# Mutating a nanobody against a FAS1 domain of bovine βig-h3

Target, a FAS1 domain of bovine transforming growth factor-beta-induced protein ig-h3: SAKTLFELAADSDVSTAIDLFRQAGLSSHLSGNERLTLLAPMNSVFKDGTPPINARTKNLLLNHMIKDQLASKYLYHGQTLDTLGGRKLRVFVYRNSLCIENSCIAAHDKRGRYGTLFTMDRML

Starting nanobody (VHH): EVQLVESGGGVVQPGGSLRLSCAASGFTDSDYQMYWYRQAAGIERELIASIFGESRTYYVDSVKGRFTISRDNSENTMYLQMNSLRAEDTGLYYCASAKITDGGTLKLHWYWGQGTLVTVSS

Structure prediction before any mutation:
Amino acid sequence: SAKTLFELAADSDVSTAIDLFRQAGLSSHLSGNERLTLLAPMNSVFKDGTPPINARTKNLLLNHMIKDQLASKYLYHGQTLDTLGGRKLRVFVYRNSLCIENSCIAAHDKRGRYGTLFTMDRML
Amino acid sequence: EVQLVESGGGVVQPGGSLRLSCAASGFTDSDYQMYWYRQAAGIERELIASIFGESRTYYVDSVKGRFTISRDNSENTMYLQMNSLRAEDTGLYYCASAKITDGGTLKLHWYWGQGTLVTVSS
């Protein structure tokens, strides 16, 4: 697909997460030419509200962006993933779910030209 | 069709060793993760070790340092070397692998062997 992460997100029930990235000044990562994977919490994660925008929240959002265009078939149990926020995240493969830390993948491999979108069942 | 066949189980004294094998066939992709699970009587299966490729390994704490997982892709065979065996290691040992479906909502499809019995008793 020739789509950006913004365009992939339009069909993915992650509008609240995308708005947080915009409010935090991180939109360039979603439309740029960097090879990234966005771990975007689904809108239901925010049913009770969104976090305030501050430096801590900005770093948290950067930790939802992986420095590679991943494919789910190459994720393996025990793998570590590097984020733009500096945190390293660990992959866990369970009987009925594939999770990055305590946040589990719902939709996977929404691939665009430079980016991949995974939707997640909670904030990291 | 994916098939996984375990062998090498048996009866062993505490402190002893066993080597389990898992012969794999039917995979269309050489890059897949394989797992060893075990099941004691009355308990759900538990992951004990996994390997991706030939060198990327993971162990749960209860077996780390005692068990070694390895894999020979030229023979499509995974191994579990079990040393310093304890009574609590008794159980049915399963070889497993999982595939993630393309697109949409994530689903895992698991392939399981029939298991090989390990009994650690004095």

Numbering runs sequentially along each chain, not by an antibody scheme. The site spans three target segments. S72 to G78 presents Y74, Y76 and H77, and meets binder Q33, L47, F52, R56, Y58 and I100. V93 to L98 meets binder L106, L108, W110 and W112, while I105 to H108 lies alongside the middle of CDR3.

All structures and effects on binding here are computed, not measured. Each round mutates the current lead, meaning the best design so far.

## Round 1: Q33->Y + S50->H + Y58->Q + W110->Q

The predicted consequence of these mutations is greatly weakened binding. In the starting binder, Q33 and Y58 rest against target H77, S50 grazes it, and W110 covers target V93 and R95. The variant cannot be placed reliably on the target, and the blame cannot be divided among its mutations.

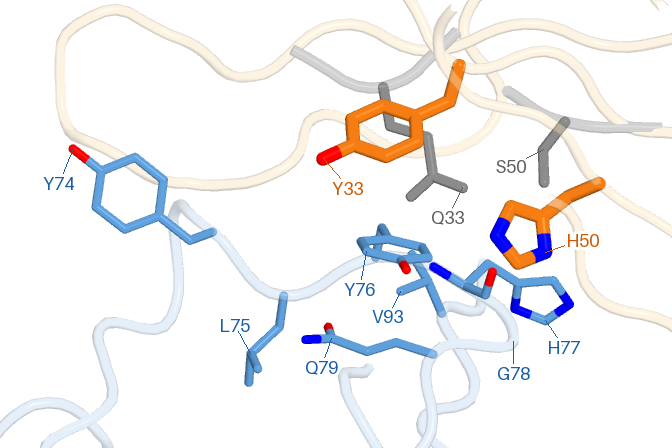
Q33->Y + S50->H near target Y76, H77 and V93, with old side chains gray, new ones orange and target residues blue. Throughout, dashed lines are the polar contacts of just the one model drawn; the text follows the consensus of the predictions, so the two can differ.

## Round 2: R56->G + T101->G + G104->P + W110->F

In this variant, the modelled bond with the target is about as strong as in the current lead, which stays. G56 gives up arginine's hydrogen bond to target Y76, and F110 contacts target Y94 and R95 instead of V93 and R95. P104 keeps the backbone hydrogen bond to target H108, which G101 still brushes. Binder Q33 and Y35 pick up target V93, possibly offsetting the losses.

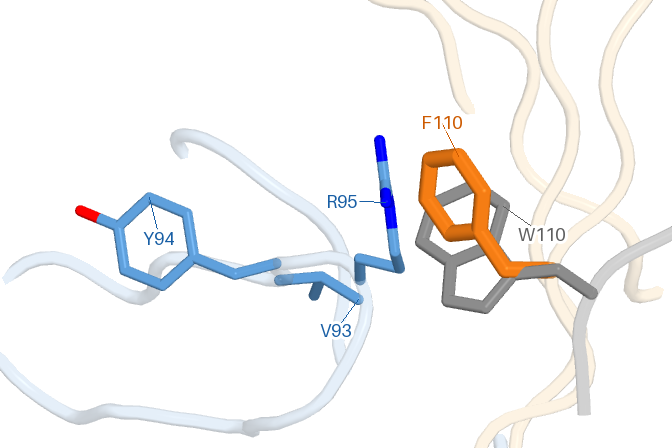
W110->F beside target V93, Y94 and R95.

## Round 3: I100->R + T101->G + T105->I + W110->F

The binder bearing this set is predicted to engage the target far less tightly than the current lead, and yields no trustworthy pose. T101->G and W110->F were tolerated in round 2, albeit in different company, so suspicion falls on the others. I100->R puts a charge where isoleucine met target S72, while T105->I alters a marginal contact.

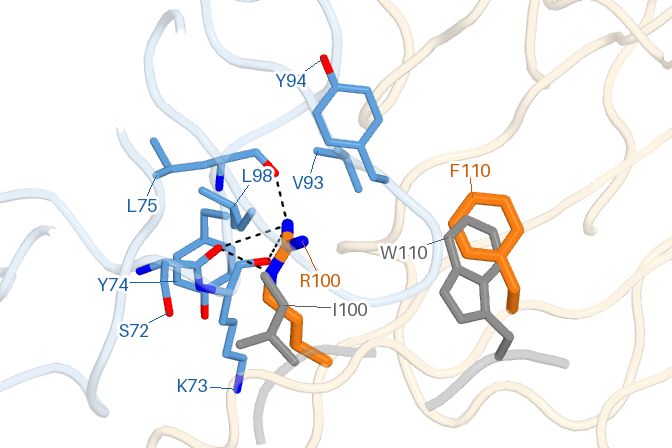
I100->R + W110->F with target S72 to L75, V93, Y94 and L98.

## Round 4: D31->E

The computed result of D31->E is slightly strengthened binding, making this the current lead. The CDR1 side chain grows longer and keeps its charge, but still only grazes target Y74. Nearby, binder D29 gains a salt bridge to target K73, so the benefit may be indirect.

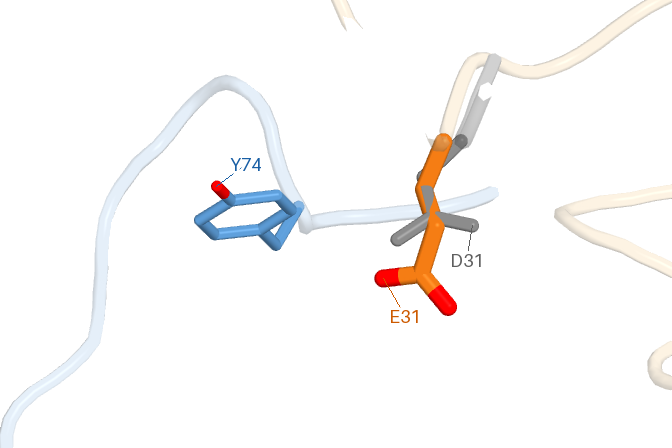
D31->E beside target Y74.

## Round 5: E31->D + R56->G + G104->P + W110->F

With these mutations, the bond is predicted to be weaker than in the current lead. Position 31 reverts, and binder D29 loses its salt bridge to target K73. G56 retains little contact with target Y76, F110 loses target V93 and the hydrogen bond to R95, and P104 stays peripheral. Several of these losses could contribute.

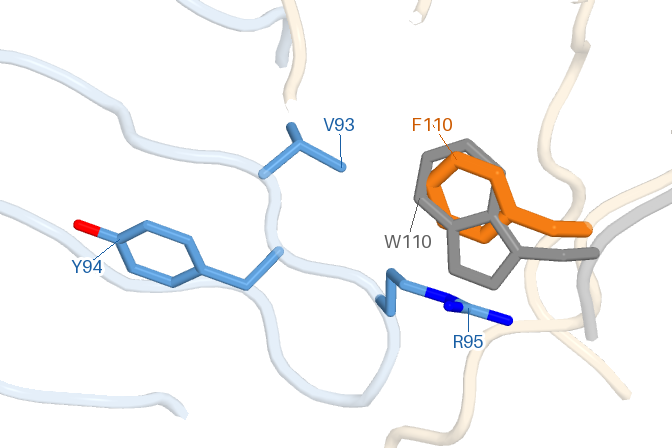
W110->F with target V93, Y94 and R95.

## Round 6: W110->F

With W110->F alone, the binder is expected to hold the target less tightly. This CDR3 tryptophan spans target V93 and R95 and hydrogen-bonds to the R95 backbone. Phenylalanine, smaller and lacking the indole NH, keeps only the packing against R95. Binder L106 also loses contacts, so the indole may help seat the surrounding loop.

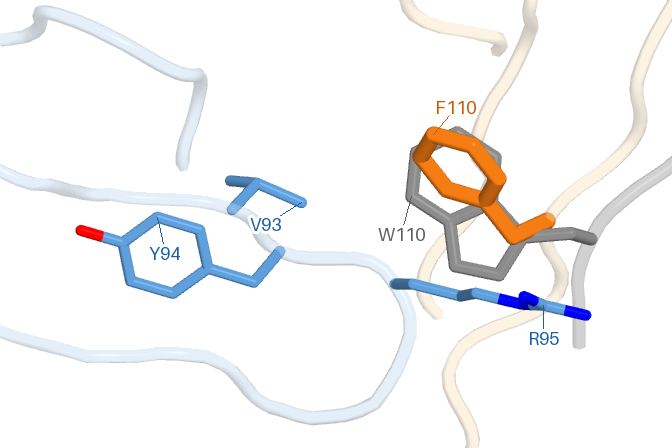
W110->F next to target V93, Y94 and R95.

## Round 7: Q33->R

The predicted consequence of Q33->R is preserved binding, and the lead keeps Q33. In CDR1, glutamine lies against target Y76 and H77 and hydrogen-bonds to the H77 backbone. Arginine instead reaches the backbone of target S72, K73 and L75, apparently a fair exchange. Binder D29 loses its salt bridge at no evident net cost, suggesting that it is dispensable.

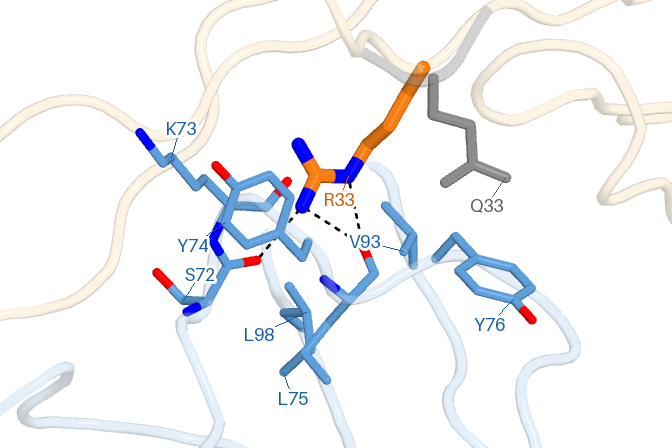
Q33->R among target S72 to Y76, V93 and L98.

## Round 8: R56->Y

In the R56->Y variant, computed binding is about as strong as in the current lead. Both side chains lie against target Y76 from CDR2. An aromatic ring seems to offer nothing beyond what arginine provides, and R56 stays.

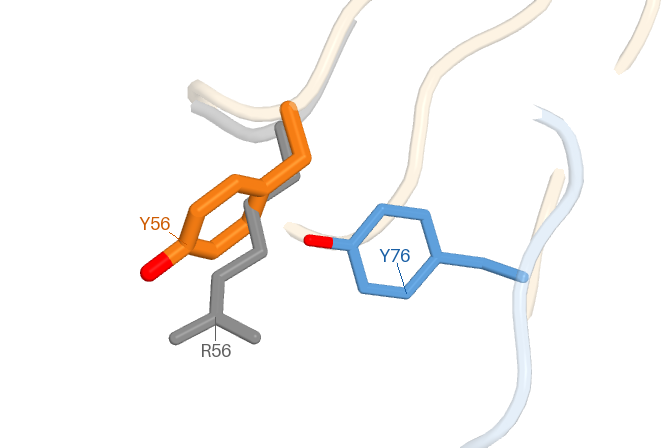
R56->Y beside target Y76.

## Round 9: R56->N

The binder bearing R56->N is predicted to engage about as tightly as the current lead, which again stays. Asparagine keeps the contact with target Y76 and adds a hydrogen bond to it. With charged, aromatic and small polar residues faring alike, position 56 looks permissive.

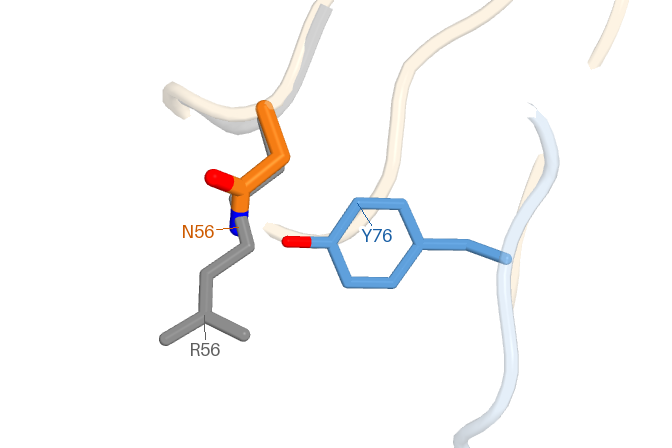
R56->N beside target Y76.

## Round 10: I100->R

The modelled effect of I100->R is greatly weakened binding. In CDR3, isoleucine fits against target S72 and H108. Arginine hydrogen-bonds to the backbone of target S72 and L75 and lies against K73, while binder F52 loses target Y74 and binder L106 loses target I105. A long cation beside a lysine probably costs more than those hydrogen bonds repay, which could also explain round 3.

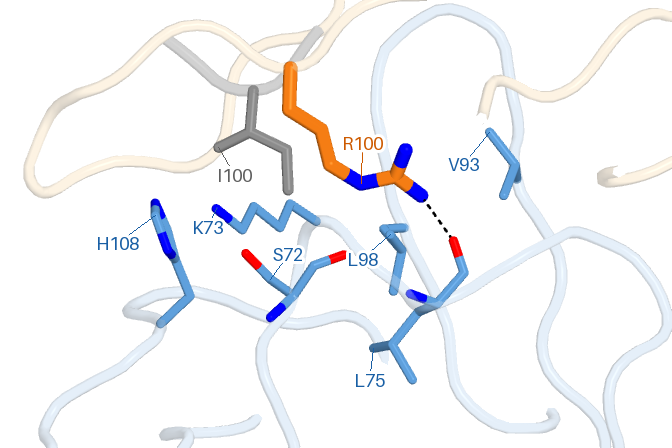
I100->R among target S72, K73, L75, V93, L98 and H108.

## Round 11: F52->Q

In the F52->Q variant, the predicted bond is far weaker than in the current lead. This CDR2 phenylalanine sits against target Y74 and Y76. Glutamine touches both and adds a hydrogen bond to the Y74 backbone, though binder W112 loses target R95. The likely lesson is that a flexible amide replaces a ring poorly against these tyrosines.

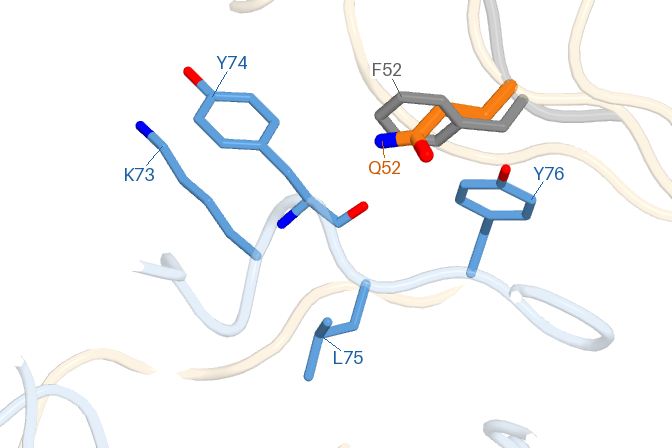
F52->Q facing target K73 to Y76.

## Round 12: Y58->Q

The binder bearing Y58->Q is expected to engage less tightly than the current lead. The CDR2 tyrosine rests on target H77, whereas glutamine shifts to target G78 and hydrogen-bonds to its backbone. Again, a polar contact seems not to repay the loss of a ring, although contacts elsewhere also shift.

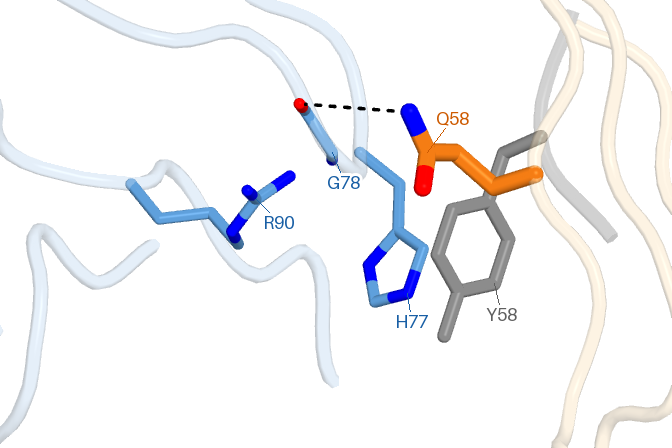
Y58->Q near target H77, G78 and R90.

## Round 13: G104->N

The predicted consequence of G104->N is strengthened binding, and it joins E31 in the current lead. Glycine only skimmed target A106 to H108, while asparagine restores the starting design's backbone-to-backbone hydrogen bond with H108. Since that bond needs no side chain, asparagine may help by favoring a suitable CDR3 shape.

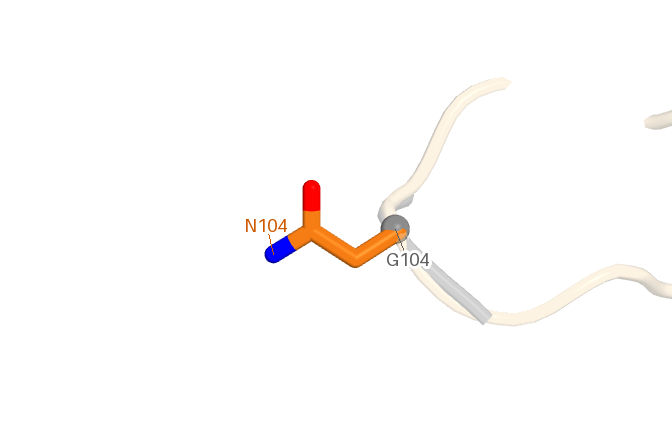
G104->N, with no target residue close enough to draw.

## Round 14: G53->N

In the G53->N variant, modelled binding is weaker than in the current lead. Neither residue contacts the target steadily. Binder Q33 loses its packing against target H77, but other contacts appear, so the interface gives no clear explanation. CDR2 may need glycine's backbone freedom next to F52.

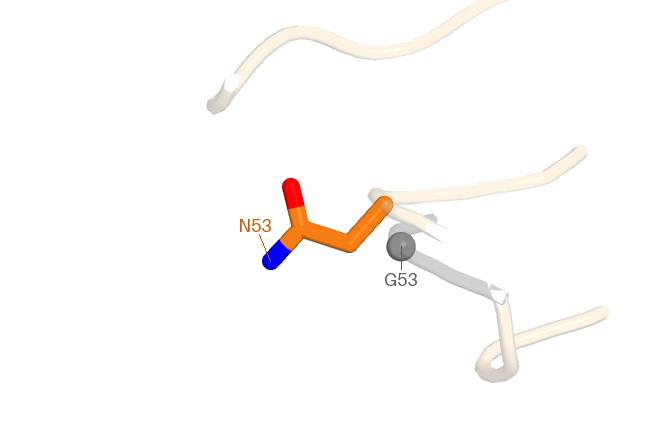
G53->N, with no target residue within drawing range.

## Round 15: Q33->I + Y58->S + G103->I + N104->H

The binder carrying this set is predicted to engage far less tightly, with no dependable placement on the target. It lacks the Q33 amide and Y58 ring that met target H77, and changes both residues whose backbones bonded to target H108. Their separate effects cannot be untangled.

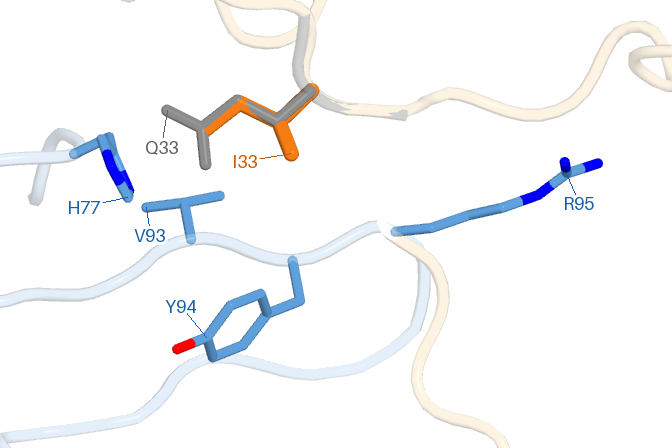
Q33->I near target H77 and V93 to R95, with the old binder laid onto the new pose.

## Round 16: A98->L + T101->G + T105->V + K107->T

The computed result is slightly strengthened binding, and all four CDR3 mutations enter the current lead. Binder L98 now brushes target V93, V105 remains at the edge of target H108, G101 loses a faint contact there, and T107, like the lysine before it, has no steady partner.

Elsewhere, binder E31 gains a salt bridge to target K73 and a hydrogen bond to Y74, while binder Q33 releases target H77 and N104 loses its bond to target H108. A small repositioning may explain the gain, but no single mutation can claim it.

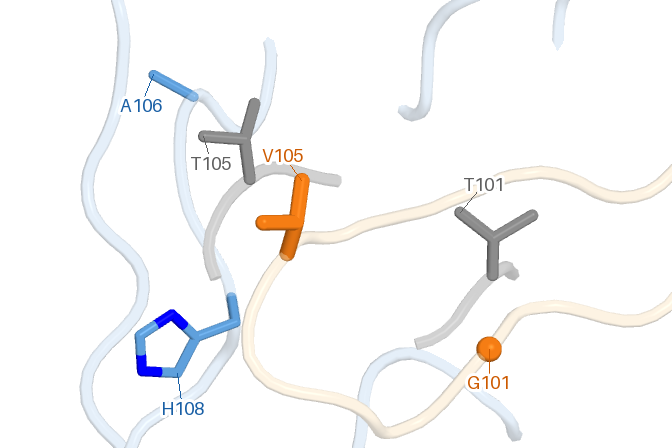
T105->V + T101->G near target A106 and H108.

## Round 17: V105->N

In the V105->N variant, the predicted bond is about as strong as in the current lead, so V105 stays. Either residue only skims target H108, which suggests that polarity matters little at this edge.

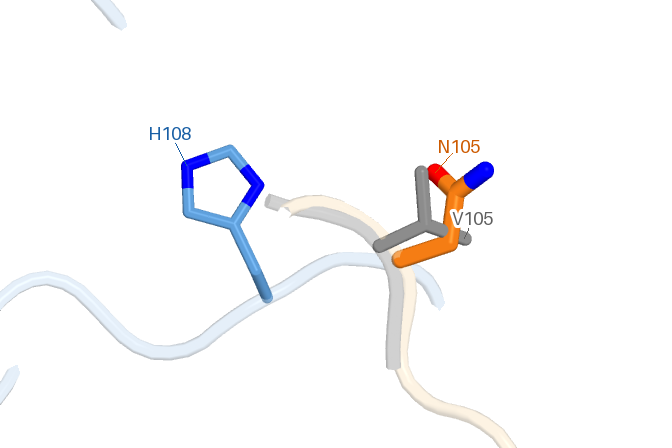
V105->N beside target H108.

## Round 18: Q33->M

The binder bearing Q33->M is expected to engage far less tightly than the current lead. Glutamine now lies against target Y76 and hydrogen-bonds to the L75 backbone, whereas the methionine variant has no reliable pose. Methionine is similar in size but cannot donate a side-chain hydrogen bond. Given that arginine was tolerated, donation to the target backbone is probably what counts.

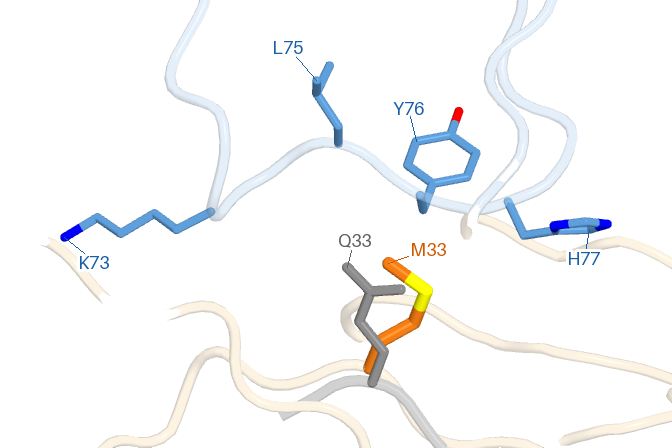
Q33->M near target K73, L75, Y76 and H77.

## The best design

The round 16 design is best overall: EVQLVESGGGVVQPGGSLRLSCAASGFTDSEYQMYWYRQAAGIERELIASIFGESRTYYVDSVKGRFTISRDNSENTMYLQMNSLRAEDTGLYYCASLKIGDGNVLTLHWYWGQGTLVTVSS

It carries D31->E + A98->L + T101->G + G104->N + T105->V + K107->T. Its interface is confidently modelled, and its predicted binding is far better than the starting nanobody's.

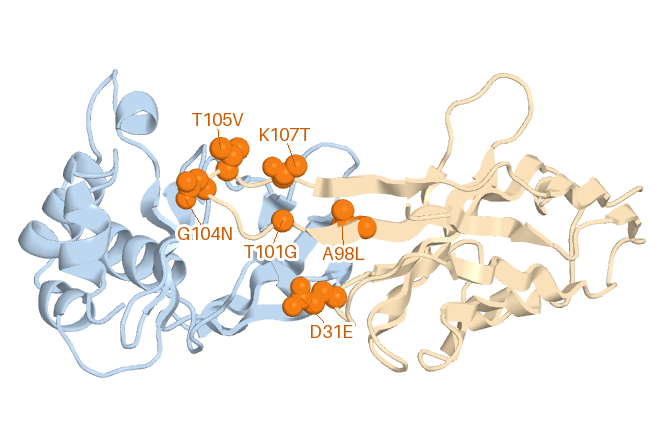
The final complex, with the target pale blue, the binder pale orange and side chains that differ from the start as orange spheres.

## What this target wants from a binder

The predictions favor aromatic anchors: binder F52 against target Y74 and Y76, Y58 against target H77, and W110 across target V93 and R95, with a hydrogen bond to the R95 backbone. They also favor a flexible hydrogen-bond donor, glutamine or arginine, at binder position 33, and isoleucine over arginine at 100. Binder L47, L106, L108 and W112 add hydrophobic contact, though none was mutated.

The predicted gains come from around this core: glutamate at 31 near target K73, asparagine at 104, and the combined CDR3 mutations of round 16. Binder positions 56 and 105 appear to leave room for variation.

The models argue against swapping the rings at 52 or 58 for glutamine, shrinking W110, and introducing M33, N53 or R100. Be wary of judging a mutation by a new hydrogen bond, since Q52, Q58 and R100 all gain hydrogen bonding to the target and all lower predicted binding.